# A nanobody against a nucleotidyltransferase domain-containing protein

The surface covered by this nanobody ran from a helix of the target, a nucleotidyltransferase domain-containing protein, through a proline-containing loop to a short strand and a neighbouring acidic loop. All structures and binding outcomes described here were computed predictions, and none was measured.

Target sequence: MPSQLDLDFARRLGDAARQRYPAERIEIRLFGSRARGDHHEHSDLDVLVLRDGEDRDTRTALLDLGWDIAYHLELPYPASLQVMSRAHFERLLALETLYARDIQEHGVVI

Starting nanobody: EVQLVESGGGVVQPGGSLRLSCVASRITSPPIQMAWYRQTPGNQRDWLATIRISGRSRYADSVKGRFTVSRDNAKNTVYLQMNSLRPEDTALYYCRDFNNGYWGQGTLVTVSS

Predicted structure:
Amino acid sequence: MPSQLDLDFARRLGDAARQRYPAERIEIRLFGSRARGDHHEHSDLDVLVLRDGEDRDTRTALLDLGWDIAYHLELPYPASLQVMSRAHFERLLALETLYARDIQEHGVVI
Amino acid sequence: EVQLVESGGGVVQPGGSLRLSCVASRITSPPIQMAWYRQTPGNQRDWLATIRISGRSRYADSVKGRFTVSRDNAKNTVYLQMNSLRPEDTALYYCRDFNNGYWGQGTLVTVSS
């Protein structure tokens, strides 16, 4: 299960991302070992950021936002953001990739 | 395809210093975030530091105050300055293009008396 710090990071990211991009349907999910509960102390915090668009500039801004929040919280492990469009994620689900299946089965929606 | 090559590893006595380099090639622009990790046999890779394209950086508690990450974007190179080295710093050191997930092959650092 994600820790209180993991959830605090994710909520702050979601709030900030939605304020910055109110026209997008931003969805935040935690996935990977911290969401499944099989992580070690310094495992990455894996974060899926679903959005509507696919432009590079917004992707970069969202990645920077995640970095700033991790810095501010003094997060003791890295926050690894995966930013993708909802359409792309749906395609990964349709292909039954292990990556997308793990997110669907064990992901924590924030 | 990005190619990352670490260098600067070697043998050093406790208390000594080393500077590692990571050169990125086959890129069109400097990577937005780069990171350093290390790995000992039988263990997972441990995060050490992340640095943004601007030069701002974050560190794991275990190396804070002893290690400094820096970058030269004109050379597409990231550095790890390691001071006050201890035997437990012995590891294979990797750089990573953090947002795109590419890894280098690693450079070995051995700290022994």

Numbering is sequential along each chain, with no antibody scheme. The parent sequence means the best design so far, on which each variant was built and against which it was compared.

## The helix face and adjoining loop

The first variant, S57Y/R58F/R96N, was predicted to impair binding severely. Binder R58 had rested against target W67, A70 and Y71 and hydrogen-bonded to the backbone of L75 and Y77, while framework R96 had formed a salt bridge with target D44. Phenylalanine cannot donate those bonds, and asparagine has no charge. No reliable pose emerged, and the effects could not be separated from that of enlarging peripheral S57.

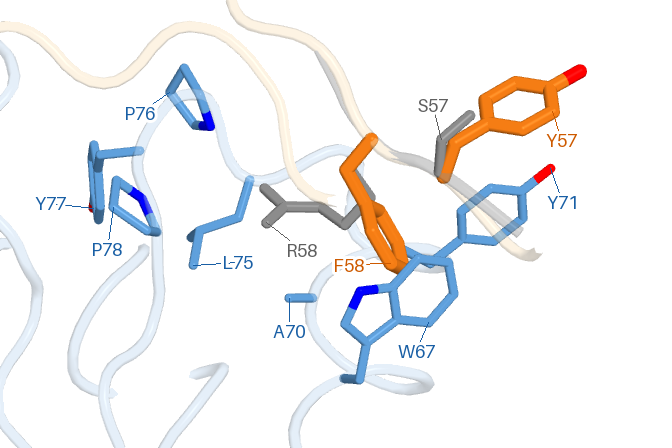
Binder R58F and S57Y, overlaid on the earlier pose near target W67, Y71 and Y77, with old side chains gray, new ones orange and target residues blue. Here and below, any dashes link polar atoms that lie close in one sampled model; the text follows the consensus of the predictions, so the two can differ.

Q33E/R52K/R56G left the modelled interaction about the same. Binder E33 kept the contact with target W67, and K52 retained the salt bridge to target D64 but not to D68. G56 gave up its own bridge to D68. Binder T50 gained contact with W67 as I32 lost target T60. The parent sequence stayed.

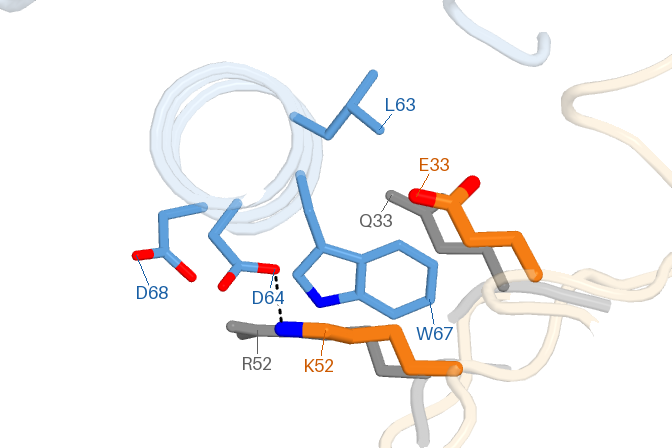
Binder R52K and Q33E beside target D64, W67 and D68.

With T50R, the modelled interaction became much weaker. The small CDR2 threonine had only grazed target W67, and the arginine variant could not be placed with confidence. A long, charged side chain probably had too little room there.

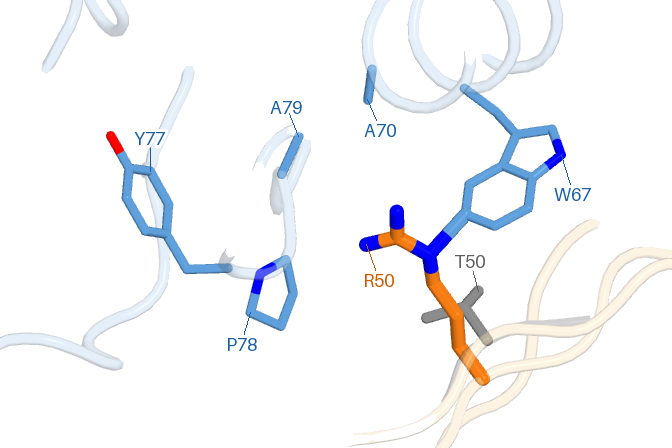
Binder T50R near target W67, Y77 and P78.

R56G alone came out ahead in the prediction and became the parent sequence. The binder lost an arginine that had lain against target W67 and paired with D68, but T50 now rested on W67. Glycine may have let CDR2 settle more comfortably, and an exposed salt bridge can be worth little when water competes for both charges.

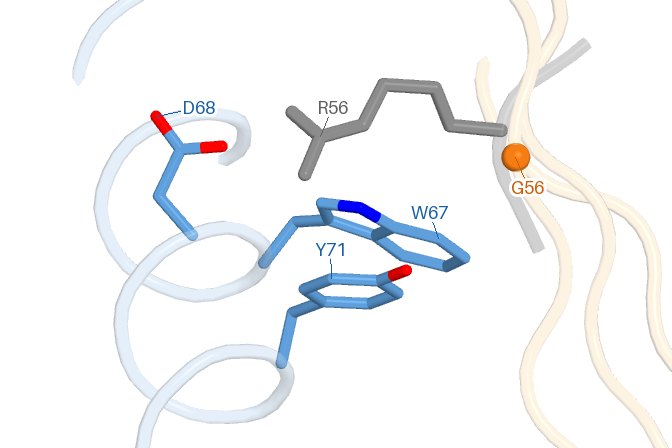
Binder R56G beside target W67, D68 and Y71.

## The strand and its surroundings

I51T/F98L/N99K was predicted to diminish binding sharply. In CDR3, F98 had covered target P78, A79 and S80, whereas leucine only brushed that region. K99 gained a backbone hydrogen bond to target Q82 but brought positive charge close to target R59, a likely repulsion. Binder position 51 remained marginal, and I32 lost target T60. No single mutation could be blamed.

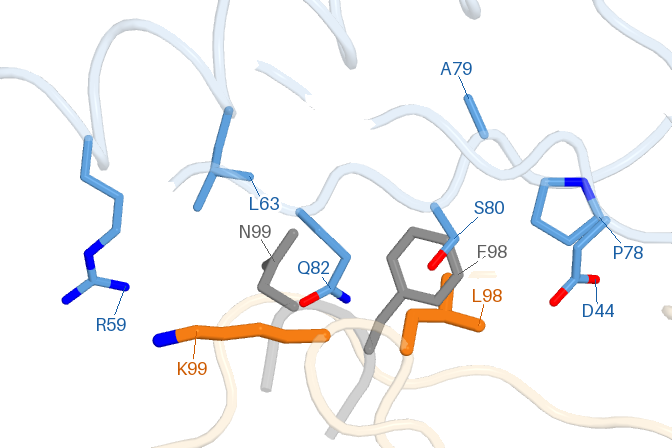
Binder F98L and N99K near target R59, P78, S80 and Q82.

S57T/R58P/R96T fell far behind in the prediction, with no dependable pose. Binder position 57 had been peripheral, but the other mutations removed the arginines bonded to the target's loop backbone and D44. Proline may also have strained the binder's own backbone.

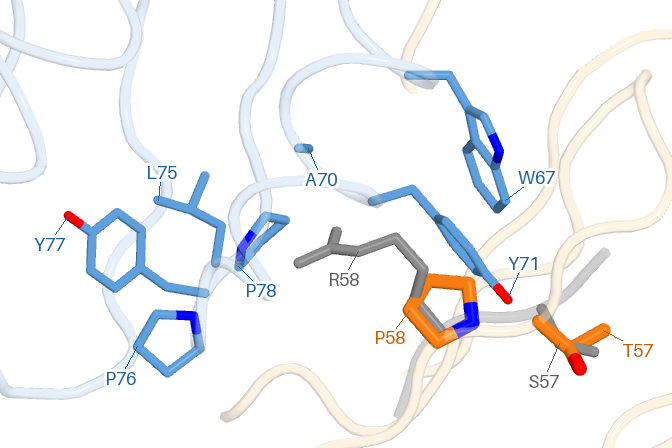
Binder R58P and S57T, overlaid on the earlier pose near target W67, L75 and Y77.

F98Y made the modelled interaction far weaker. The tyrosine still met target P78 but lost A79 and S80, and binder N99 slipped off target L63. The added hydroxyl apparently fitted poorly, displacing the ring from the strand.

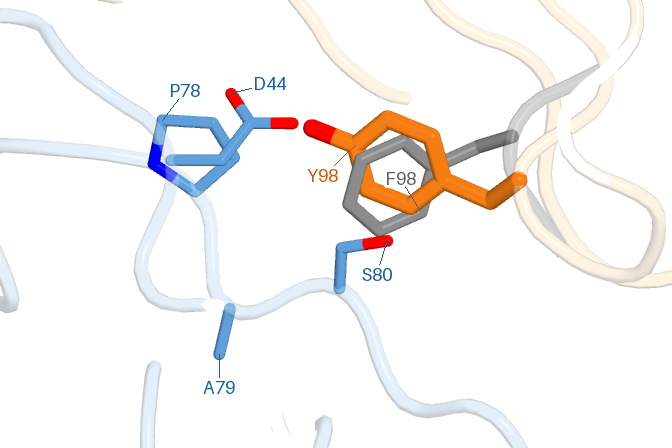
Binder F98Y beside target P78, A79 and S80.

## The CDR loops along the helix and strand

For I32V/T50N/R52Y, the prediction was a large loss of binding. Binder I32 had touched target T60, T50 had touched W67, and R52 had paired with D64 and D68. The variant gave no trustworthy pose. Removing the positive charge opposite those aspartates was a plausible cause, though it was not tested alone.

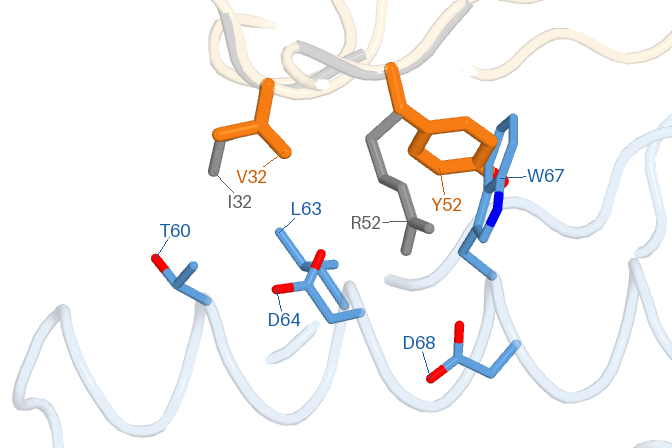
Binder R52Y and I32V, overlaid on the earlier pose near target T60, D64 and D68.

N99Q was predicted to impair binding. The asparagine had made a backbone hydrogen bond to target R59 and leaned on L63, while glutamine kept only a faint contact with R59. Binder I32 shifted from target T60 to L63. The same amide on a longer side chain seemed to fit less well.

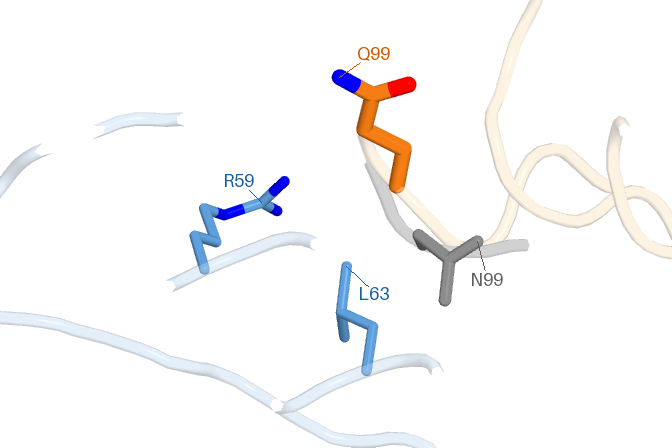
Binder N99Q beside target R59 and L63.

R52K/S57T/F98I was predicted to boost binding, and all three mutations were carried forward. Binder K52 held target D64 and W67 without bridging to D68, and T57 stayed peripheral. I98 lay against target P78 and S80 and added a backbone hydrogen bond to Q82. Binder N99 gained a bond to the backbone of target L81, I32 met L63, and Y37 drew against D44. Branched isoleucine may have let CDR3 sit closer to the strand, but its contribution was not isolated.

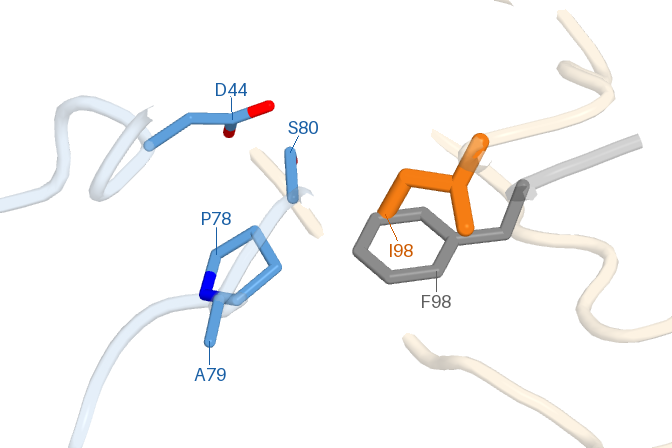
Binder F98I near target D44, P78, A79 and S80.

The modelled interaction weakened drastically with T50P/R58E/N99L, and no convincing pose was found. Binder T50 had contacted target W67, and N99 had bonded to R59, L81 and Q82. Leucine lacks asparagine's polar group, and glutamate at binder position 58 could not replace arginine as a donor to the target's loop backbone.

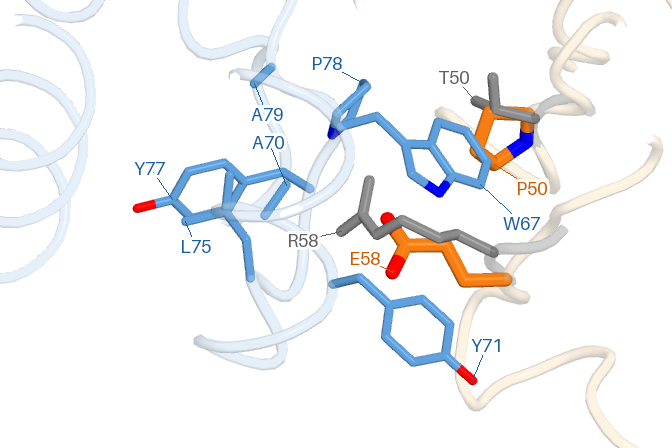
Binder R58E and T50P, overlaid on the earlier pose near target W67, L75 and Y77.

N99Y came out behind in the prediction. Tyrosine kept target L63 and the backbone bond to Q82 and reached the backbone of V83, but it lost R59 and L81. Nearby, binder I98 and N100 lost their hydrogen bonds to target Q82 and R59, respectively. The large ring seemed to disturb more than it added.

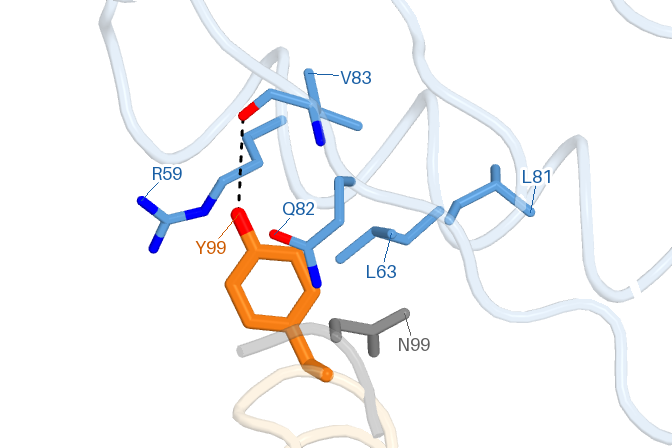
Binder N99Y among target R59, L63, L81, Q82 and V83.

Q33N/R58T/I98V was predicted to diminish binding greatly, leaving the pose uncertain. Each mutation shortened a contacting binder side chain: Q33 at target W67, R58 at the helix and loop, and I98 at P78 and S80. Threonine was probably too short to reach the loop backbone, although all three changes could have mattered.

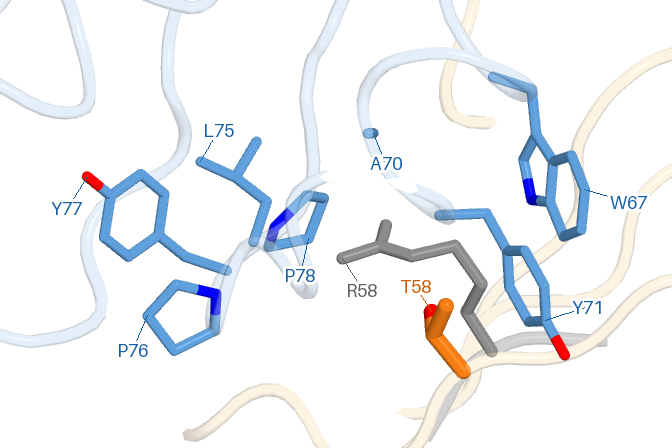
Binder R58T near target W67, Y71, L75 and Y77.

With N99T, the modelled interaction got weaker. Threonine retained target L63 and Q82 but lost the bonds to R59 and L81, and binder I98 came away from target S80 and Q82. Together with the glutamine and tyrosine variants, this suggested that both the length and the amide of asparagine suited this position.

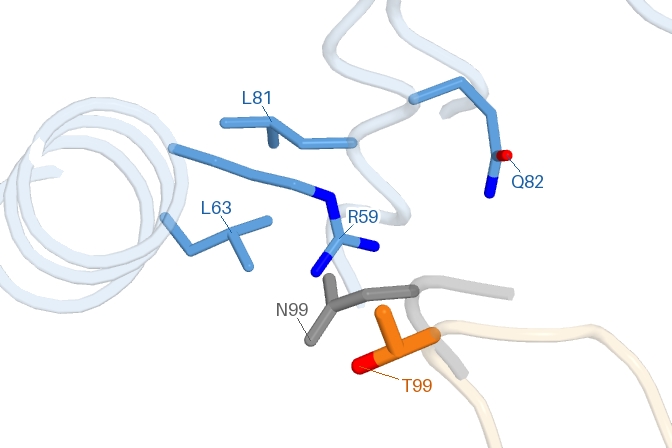
Binder N99T beside target R59, L63, L81 and Q82.

## The helix and its charged flanks

I32F/T50S/N100D was predicted to improve binding and became the parent sequence. In CDR1, I32 had rested on target L63, whereas phenylalanine spread across T60, L63, D64 and W67. Binder D100 turned a hydrogen bond with target R59 into a salt bridge, and S50 kept W67. Binder K52 also reached target D68, though N99 lost its bond to Q82. Broader coverage and charge pairing were both plausible contributors.

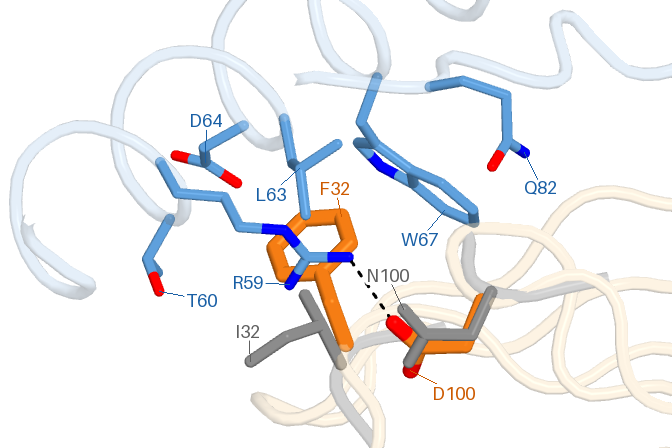
Binder I32F and N100D near target R59, T60, L63, D64 and W67.

T57A/R58E/N99A came out far behind in the prediction and could not be docked reliably. Binder T57 had only skimmed target W67 and Y71, but R58 and N99 had bonded to the backbone of the target's loop and strand. Losing those side chains probably mattered more.

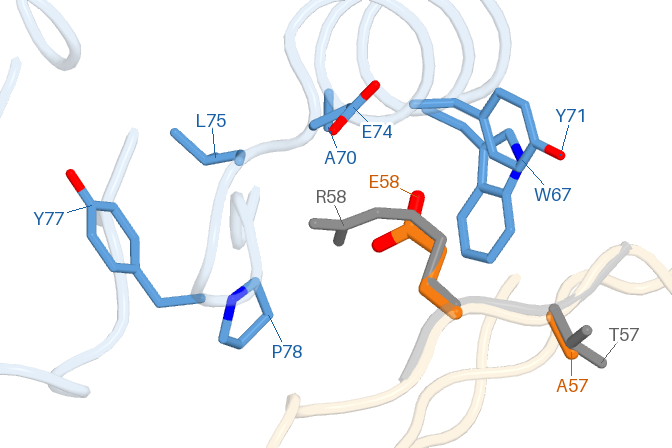
Binder R58E and T57A, overlaid on the earlier pose near target Y71, E74, L75 and Y77.

S29D/F32Y/I53Y made no clear difference to predicted binding, so the parent sequence was retained. Binder D29 replaced a hydrogen bond to the target's R56 with a salt bridge, and Y32 kept the ring's contacts while adding a hydrogen bond to target D64. Binder position 53 still made no stable contact. The contacts did not explain why these additions brought no gain.

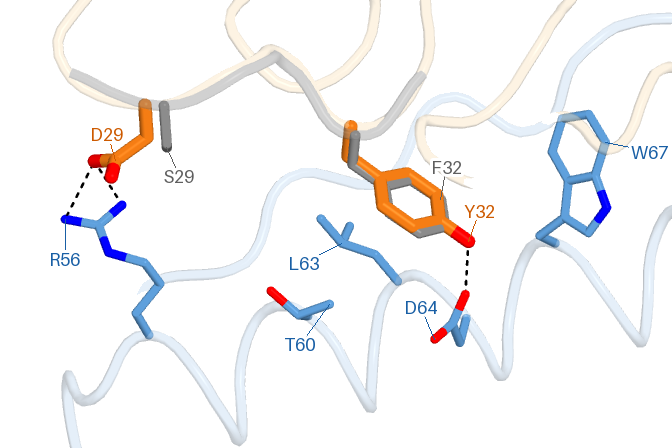
Binder F32Y and S29D near target R56, T60, D64 and W67.

## The whole interface

The best design carried I32F/T50S/R52K/R56G/S57T/F98I/N100D. Its modelled interaction was far stronger than that of the starting nanobody, and its interface was predicted with confidence.

Final nanobody: EVQLVESGGGVVQPGGSLRLSCVASRITSPPFQMAWYRQTPGNQRDWLASIKISGGTRYADSVKGRFTVSRDNAKNTVYLQMNSLRPEDTALYYCRDINDGYWGQGTLVTVSS

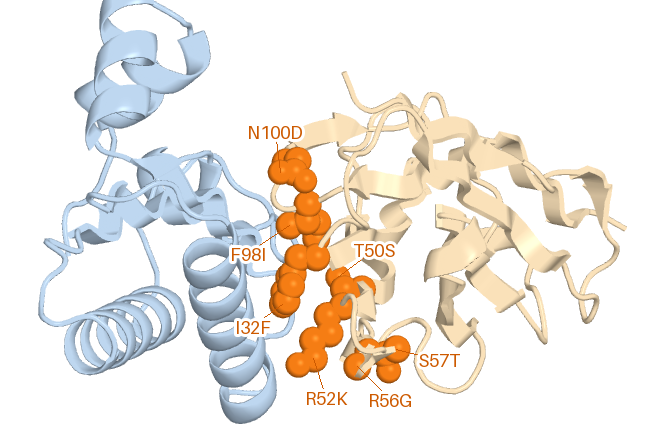
The final complex, with the target pale blue, the binder pale orange and side chains that differ from the start as orange spheres.

Along the helix, the predictions favored an aromatic ring at binder position 32, a small residue at 50 beside target W67, and glycine over arginine at 56. The best design matched charge with charge, placing binder K52 opposite target D64 and D68, D100 opposite R59, and R96 opposite D44. At the target's loop, binder W47 covered P76 to P78, and R58 bonded to the backbone. Every variant that replaced R58 lost its pose, although each carried other mutations. At the strand, the predictions favored asparagine at binder position 99 and a hydrophobic residue at 98, with isoleucine in the best combination.

The predictions argued against arginine at binder position 50, tyrosine at 98, and glutamine, tyrosine or threonine at 99. Less directly, they also discouraged removing the binder's arginines at 58 and 96, or placing positive charge beside target R59.